# Minibinder design against an aromatic ring-cleaving dioxygenase

The target is an aromatic ring-cleaving dioxygenase from Pseudomonadota, possibly a single domain of it. Its site consists of one helix face and the neighboring loops, which offer aromatic, aliphatic and charged side chains to a 78-residue helical minibinder.

Target sequence: MHTAHRHRPGHSPWGQATASEPTPRPTSVRPGEATLPVTPRAYTDIKSYHAHIYFDEDSFEKAALLRRWAAERFPVELGNWNLEPRGPHVTPSFYFGFTNDLLPVLVPWLQLNSLGLTILIHPNTGDGRADHLYYALWVNRAQPVNAYNWPAPKPGEREPLEEVFPNVVPTVPLET

Starting binder: MNESQLKMMVPIVVAPIVNEVVVKYGEKEASDVPKEEILEIVKKFIEQNKDSSIMKEVRKNFSPEELADLVKEELKKQ

The two are predicted to dock like this:
């Protein structure tokens, strides 16, 4: 029996089916990584986070409510609405960018207030491919992210990080 | 595109813009925002979504000014 969460491609005013091409599953050794690492990555490589909120025509109102709730309560960088799939994201979406200090509160808050939406939470480490594929946390059921074919950074290099710039000022105290 | 199909697509564009006005100005103040401020938000939204098939189709039938009117109308209902 299929789950209620499987994709249902069809005619949607929000655009096409959720994905035109599935992301291949990552291997245990990523392209460009010939051997296992000798030491763990430093957690201080995480410079910020993004949370991507995914939605479609049936869940737009939930996404809009979550967007408003979060903007009222957290000093996040509020990303643009994407009415159709954009970049690696296979459904309509928007994101919150946030600084590391918000992680212990905002992530649990999103878990409790997802309204049944799928949320990708990923760090920004200078390796965008790994950030979206291997370092991802998911609220609800994960969905494909079309980042598998993104180039890995060359050894010793990192992609320029987009700095997180909070652009909303909270006006509502967090519920406790 | 027929009138029924357009009626389905217009809210898809208008509703997120209404949300942006509410986020920027606050729920109590949003219904009083002047059209000129709404129009700037509309123009930004159009540019951000210029490649969207939904946006392209709506824009064949509605100017940015007309969309701002629809947004203002919707804000007054809230």
């Amino acid at each position: 029996m299929h789950t209620a969460h499987r994709h249902r491609p069809g005619h949607s005013p929000w655009g096409q089916a959720t994905a035109s091409e599935p992301t291949p599953r990552p291997t245990s050794v990523r392209p460009g990584e010939a051997t296992l690492p000798v030491t763990p990555r430093a957690y201080t490589d995480i410079k910020s986070y993004h949370a991507h909120i995914y939605f479609d025509e049936d869940s737009f109102e939930k996404a809009a409510l979550l967007r408003r709730w979060a903007a009222e309560r957290f000093p996040v960088e509020l990303g643009n609405w994407n009415l159709e799939p954009r970049g690696p994201h296979v459904t309509p979406s928007f994101y919150f960018g946030f600084t590391n200090d918000l992680l212990p509160v905002l992530v649990p808050w999103l878990q409790l207030n997802s309204l049944g939406l799928t949320i990708l939470i990923h760090p920004n480490t200078g390796d965008g491919r790994a950030d979206h594929l291997y370092y991802a946390l998911w609220v609800n059921r994960a969905q494909p992210v079309n980042a598998y074919n993104w180039p890995a950074p060359k050894p010793g290099e990192r992609e320029p990080l987009e700095e997180v710039f909070p652009n909303v000022v909270p006006t509502v105290p967090l519920e406790t | 595109m027929n009138e029924s199909q357009l009626k389905m697509m217009v809210p898809i564009v208008v509703a997120p813009i209404v949300n942006e006005v509410v986020v920027k100005y606050g729920e109590k103040e949003a219904s009083d925002v002047p059209k000129e401020e709404i129009l700037e938000i509309v123009k930004k939204f159009i540019e951000q979504n210029k490649d969207s098939s939904i946006m392209k189709e709506v824009r064949k039938n509605f100017s940015p000014e007309e969309l701002a009117d629809l947004v203002k109308e919707e804000l007054k209902k809230q």

All structures and outcomes here are computed, and none has been confirmed by experiment. Each candidate changes the binder and is compared with the template, the best design up to that point.

## The Phe60 and Trp81 surface

Proline 16 to tryptophan is predicted to impair binding. Pro16, in the binder's first helix, lies against the target's Phe60 and Trp81. With tryptophan, no reliable bound arrangement emerges, perhaps because this spot suits proline's compact ring better than a bulky indole.

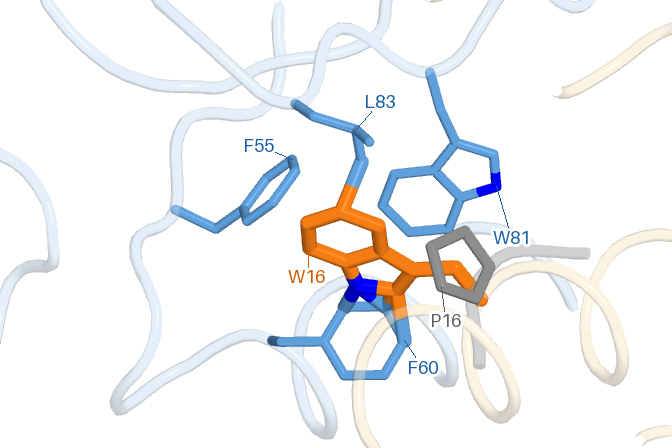
Proline 16 to tryptophan near target Phe55, Phe60, Trp81 and Leu83, with the old side chain gray, the new one orange and target residues blue. Each close-up shows one of several predicted models, with close polar atoms joined by dashes; the text follows the consensus of the predictions, so the two can differ.

Predicted binding after changing glutamine 48 to arginine is worse than that of the template. From the third helix, Gln48 rests on the target's Asn80 and hydrogen bonds to it, while its backbone bonds to target Arg86. The candidate's placement is uncertain. Arginine may pair less well with Asn80, and it brings positive charge near Arg86.

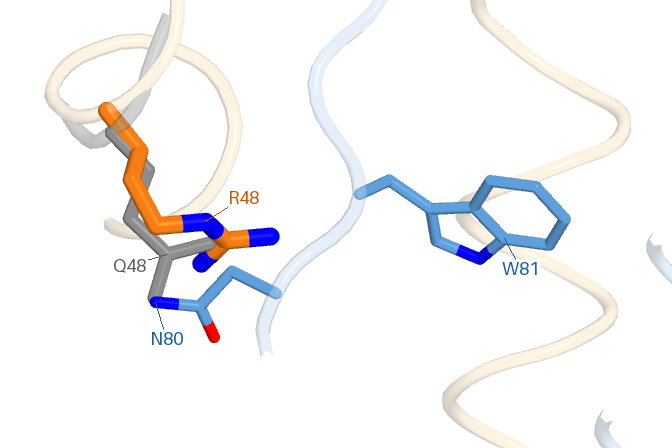
Glutamine 48 to arginine beside target Asn80 and Trp81.

For alanine 15 to proline with glutamic acid 20 to isoleucine, the affinity forecast is a decline. In the template, Ala15 touches the target's Phe60, and Glu20 forms a salt bridge to target Arg67 and a hydrogen bond to Trp81. The candidate does not dock convincingly. Isoleucine cannot make those polar bonds, and a second consecutive proline could distort the helix, so either change may be responsible.

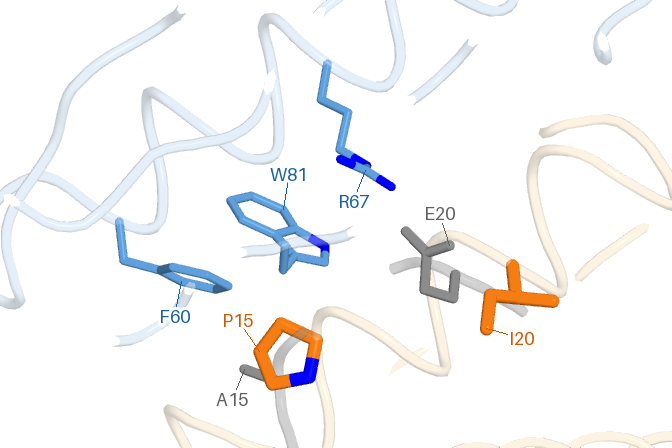
Alanine 15 to proline and glutamic acid 20 to isoleucine, with target Phe60, Arg67 and Trp81.

## The flanking loops and Arg68

Isoleucine 12 to tryptophan plus asparagine 49 to tryptophan is expected to weaken binding. Ile12 nestles against the target's Pro13 and Trp14, while Asn49 only grazes the target loop from Trp81 to Leu83. The model cannot place this candidate with confidence, possibly because one or both large rings crowd the loops.

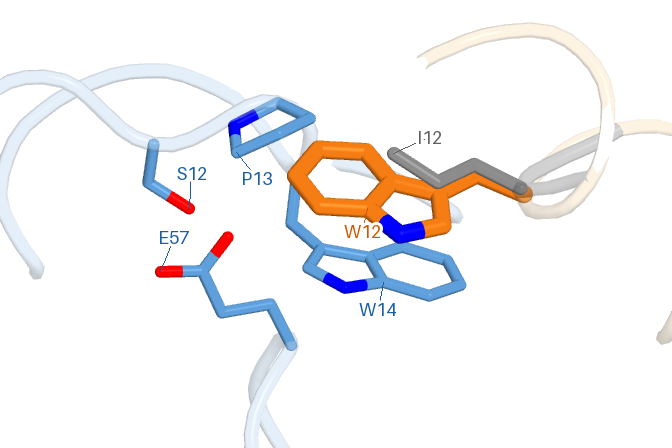
Isoleucine 12 to tryptophan, overlaid on the earlier design's pose, with target Ser12, Pro13, Trp14 and Glu57.

With glutamic acid 27 to leucine and isoleucine 54 to asparagine, modelled binding falls below the template's. Glu27, in the second helix, forms a salt bridge with the target's Arg68. Ile54, in the fourth, brushes target Pro13, Trp14 and Glu84. The pair gives up a charge and a hydrophobic side chain, and the resulting complex is too uncertain to show which matters.

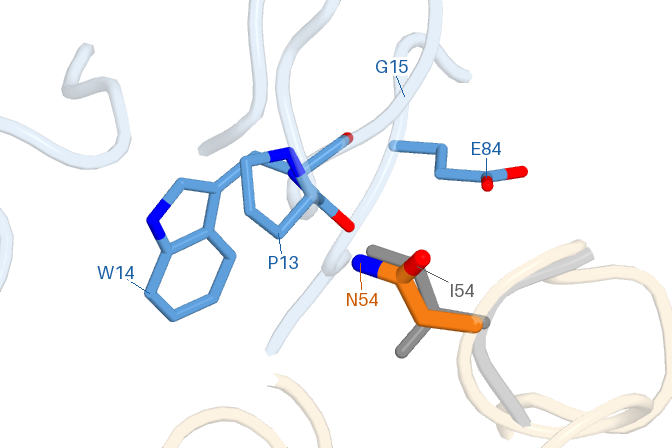
Isoleucine 54 to asparagine, superposed on the earlier design's pose, with target Pro13, Trp14, Gly15 and Glu84.

The computed affinity for proline 16 to asparagine with valine 22 to isoleucine marks a decline. No dependable binding position is found. Val22 has little contact with the target's Arg68 to begin with, so a polar amide replacing Pro16 against the target's aromatic rings is the likelier cause, though this remains an inference.

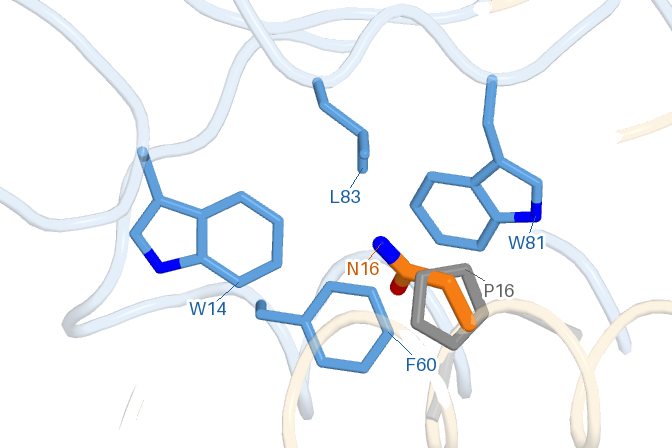
Proline 16 to asparagine, laid over the earlier design's pose, with target Trp14, Phe60, Trp81 and Leu83.

Valine 22 to glutamine is predicted to improve binding. Like valine, Gln22 only skims the target's Arg68, although the binder's Glu27 now packs against that arginine. A longer, polar side chain plausibly suits this charged neighbor, but the contacts explain little of the gain. This candidate becomes the template.

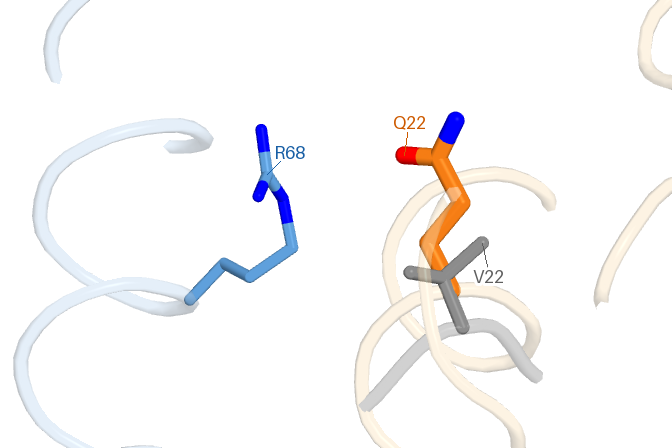
Valine 22 to glutamine next to target Arg68.

## The Trp81 to Glu84 loop and the Phe60 edge

Predicted binding after phenylalanine 45 to tryptophan and isoleucine 54 to leucine is far worse than the template's. Phe45 sits on the target's Trp81 and Leu83. In this template, Ile54 leans on target Glu84 and bonds to it through the backbone. Both changes keep hydrophobic character, yet the candidate has no well-defined placement, suggesting that shape matters at one or both positions.

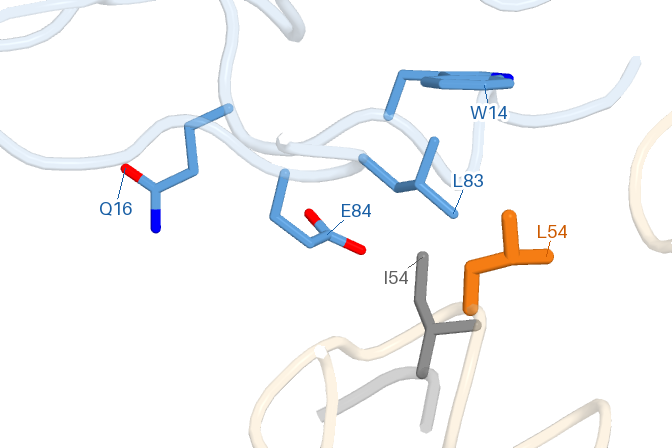
Isoleucine 54 to leucine among target Trp14, Gln16, Leu83 and Glu84.

For proline 16 to phenylalanine with isoleucine 54 to threonine, expected affinity declines. Phe16 keeps proline's contacts with the target's Phe60, Trp81 and Leu83 and also reaches Phe55. Thr54 retains the backbone bond to target Glu84 and trades packing there for a further hydrogen bond. Both Thr54 and the binder's Met9 now touch target Trp14. These added contacts do not account for the decline.

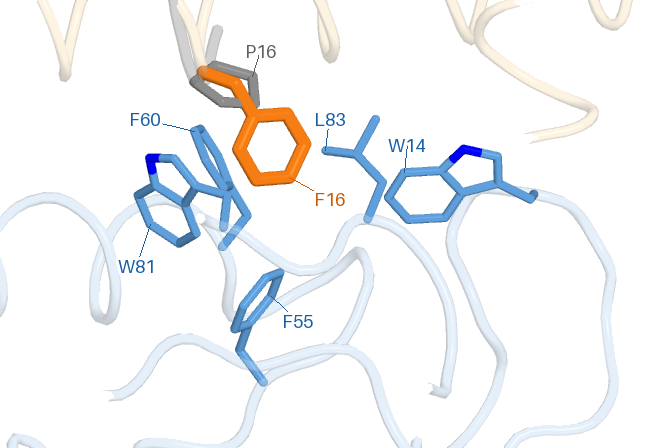
Proline 16 to phenylalanine with target Trp14, Phe55, Phe60, Trp81 and Leu83.

Proline 11 to phenylalanine together with lysine 77 to methionine is predicted to impair binding severely. Neither Pro11 in the first helix nor Lys77 in the fifth touches the target consistently, yet the candidate fails to settle on the site. Lost contacts offer no explanation, and an effect on the binder's own shape is one possibility.

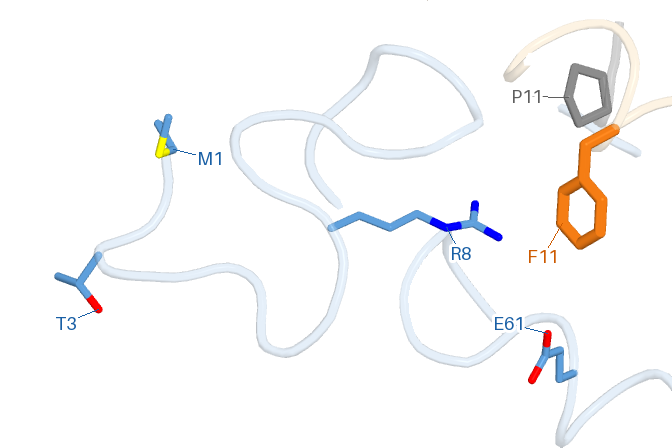
Proline 11 to phenylalanine with target Met1, Thr3, Arg8 and Glu61.

## The helix face from Phe60 to Glu72

After asparagine 19 to alanine and serine 53 to lysine, modelled binding is far better than the template's. Asn19 hydrogen bonds to the backbone of the target's Ala64 and packs on Ala64 and Trp81, whereas Ala19 simply rests on Ala64. Lys53 keeps serine's backbone bond to target Glu84 but loses the side-chain bond.

The first helix also rearranges its contacts: Pro11 and Ile12 take over from Pro16 on the target's Phe60, and Met8 meets target Pro13. The smaller residue at 19 may let this helix seat better, though neither change is tested alone. Both enter the template.

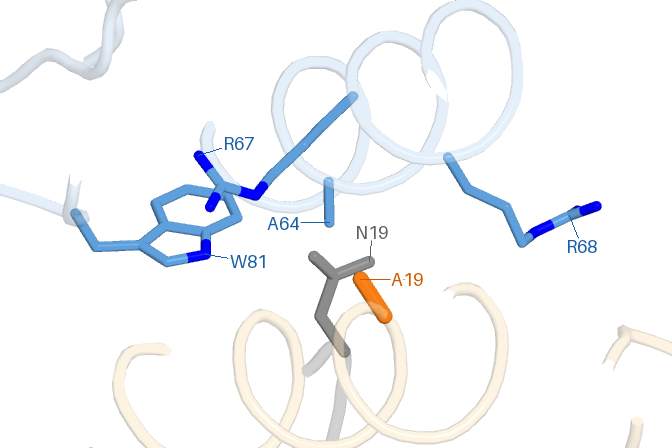
Asparagine 19 to alanine facing target Ala64, Arg67, Arg68 and Trp81.

The affinity forecast for glutamine 22 to aspartic acid with phenylalanine 45 to aspartic acid is a steep decline. In this template, Gln22 lies along the target's Arg68 and hydrogen bonds to it, and Phe45 still covers target Trp81 and Leu83. The candidate yields no credible complex. A carboxylate on that hydrophobic patch is likely costly, and Asp22 may be too short to replace glutamine.

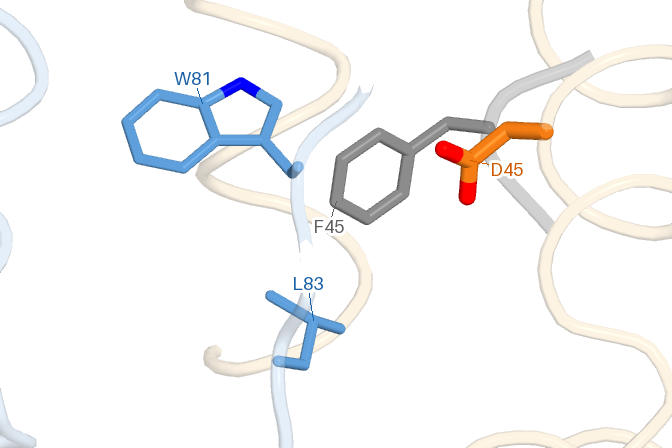
Phenylalanine 45 to aspartic acid over target Trp81 and Leu83.

Proline 11 to phenylalanine, this time alone, is expected to weaken binding greatly. Pro11 now packs against the target's Phe60. Phe11 keeps that contact and extends to target Glu61, but the binder's Met8 loses touch with target Pro13. Proline may give the start of the helix a shape that phenylalanine cannot, which would also fit the earlier paired change.

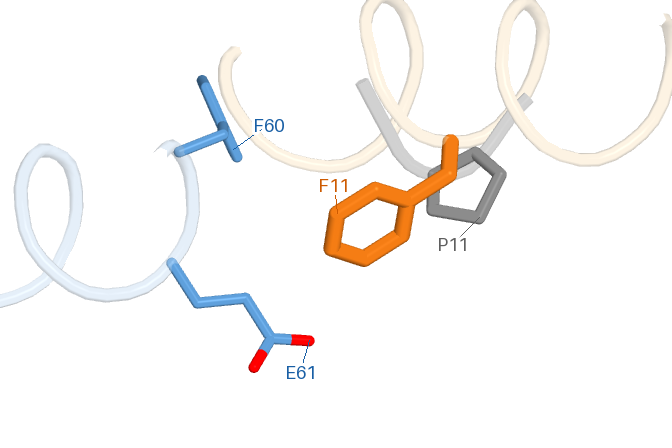
Proline 11 to phenylalanine beside target Phe60 and Glu61.

With proline 16 to aspartic acid and glutamic acid 27 to aspartic acid, predicted binding is much poorer than the template's. Pro16 rests on the target's Trp81, while Glu27 forms a salt bridge with target Arg68 but lies near the like-charged Glu72. The candidate's position is unresolved. Asp16 would put charge against an aromatic ring, and the shorter Asp27 might reach Arg68 less easily.

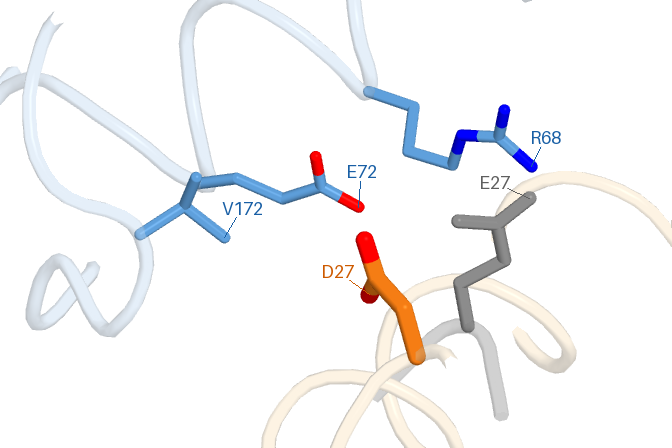
Glutamic acid 27 to aspartic acid with target Arg68, Glu72 and Val172.

For alanine 19 to glutamine with serine 52 to aspartic acid, computed affinity drops sharply. Ala19 fits against the target's Ala64, and Ser52, in a binder loop, hydrogen bonds to target Glu84. No trustworthy docking results. Glutamine may crowd the meeting of the helices, and aspartate may repel Glu84, but the effects cannot be separated.

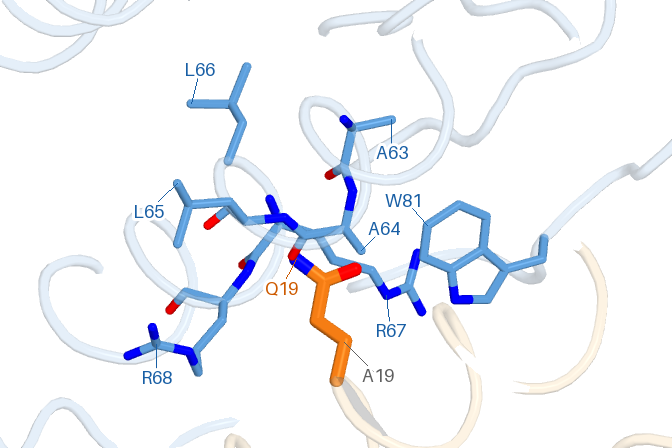
Alanine 19 to glutamine, placed on the earlier design's pose, with target Ala63 through Arg68 and Trp81.

Serine 4 to glutamic acid with glutamic acid 27 to lysine is predicted to strengthen binding. Position 4 has no lasting target contact before or after. Lys27 still packs against the target's Arg68, though like charges now replace the salt bridge. Relief of repulsion from target Glu72 may compensate, or Glu4 may stabilize the start of the first helix. The contacts do not settle this, and both changes are kept.

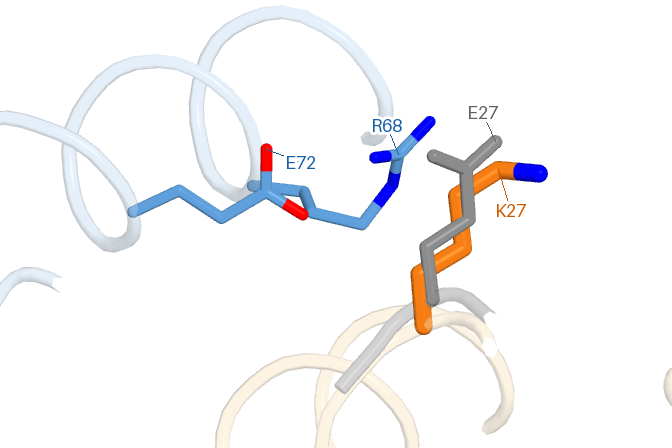
Glutamic acid 27 to lysine near target Arg68 and Glu72.

## The whole interface

The best design overall carries Glu4, Ala19, Gln22, Lys27 and Lys53. Its interface is modelled with confidence, and its predicted binding is far better than that of the starting binder.

Final binder: MNEEQLKMMVPIVVAPIVAEVQVKYGKKEASDVPKEEILEIVKKFIEQNKDSKIMKEVRKNFSPEELADLVKEELKKQ

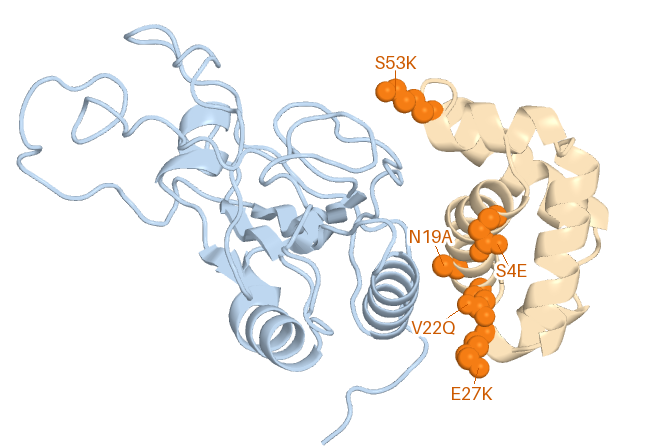
The final complex, with the target pale blue, the binder pale orange and side chains that differ from the start as orange spheres.

The predictions favor compact, nonpolar side chains along the binder's first helix: Pro11, Ile12 and Ala15 on the target's Phe60, Pro16 on Trp81, Ala19 on Ala64, and Val23 on Arg68 and Ala71. The binder's Phe45 supplies an aromatic cover for target Trp81 and Leu83, and Ile54 meets target Trp14.

Around this core, they favor polar groups with suitable reach. The binder's Glu20 pairs with target Arg67 and Trp81, Gln22 with Arg68, and Gln48 with Asn80. Binder Asn49 bonds to the target backbone at Trp81 and Leu83, while Ser52 and the Lys53 backbone hold target Glu84. A salt bridge from position 27 appears dispensable.

The clearest things to avoid, each tested alone, are phenylalanine at binder position 11, tryptophan at 16 and arginine at 48. Paired changes also argue, less directly, against other replacements for Pro16 or Phe45, a long side chain at 19, and acid at 52. Overall, the predictions favor a close fit over added bulk or extra contacts.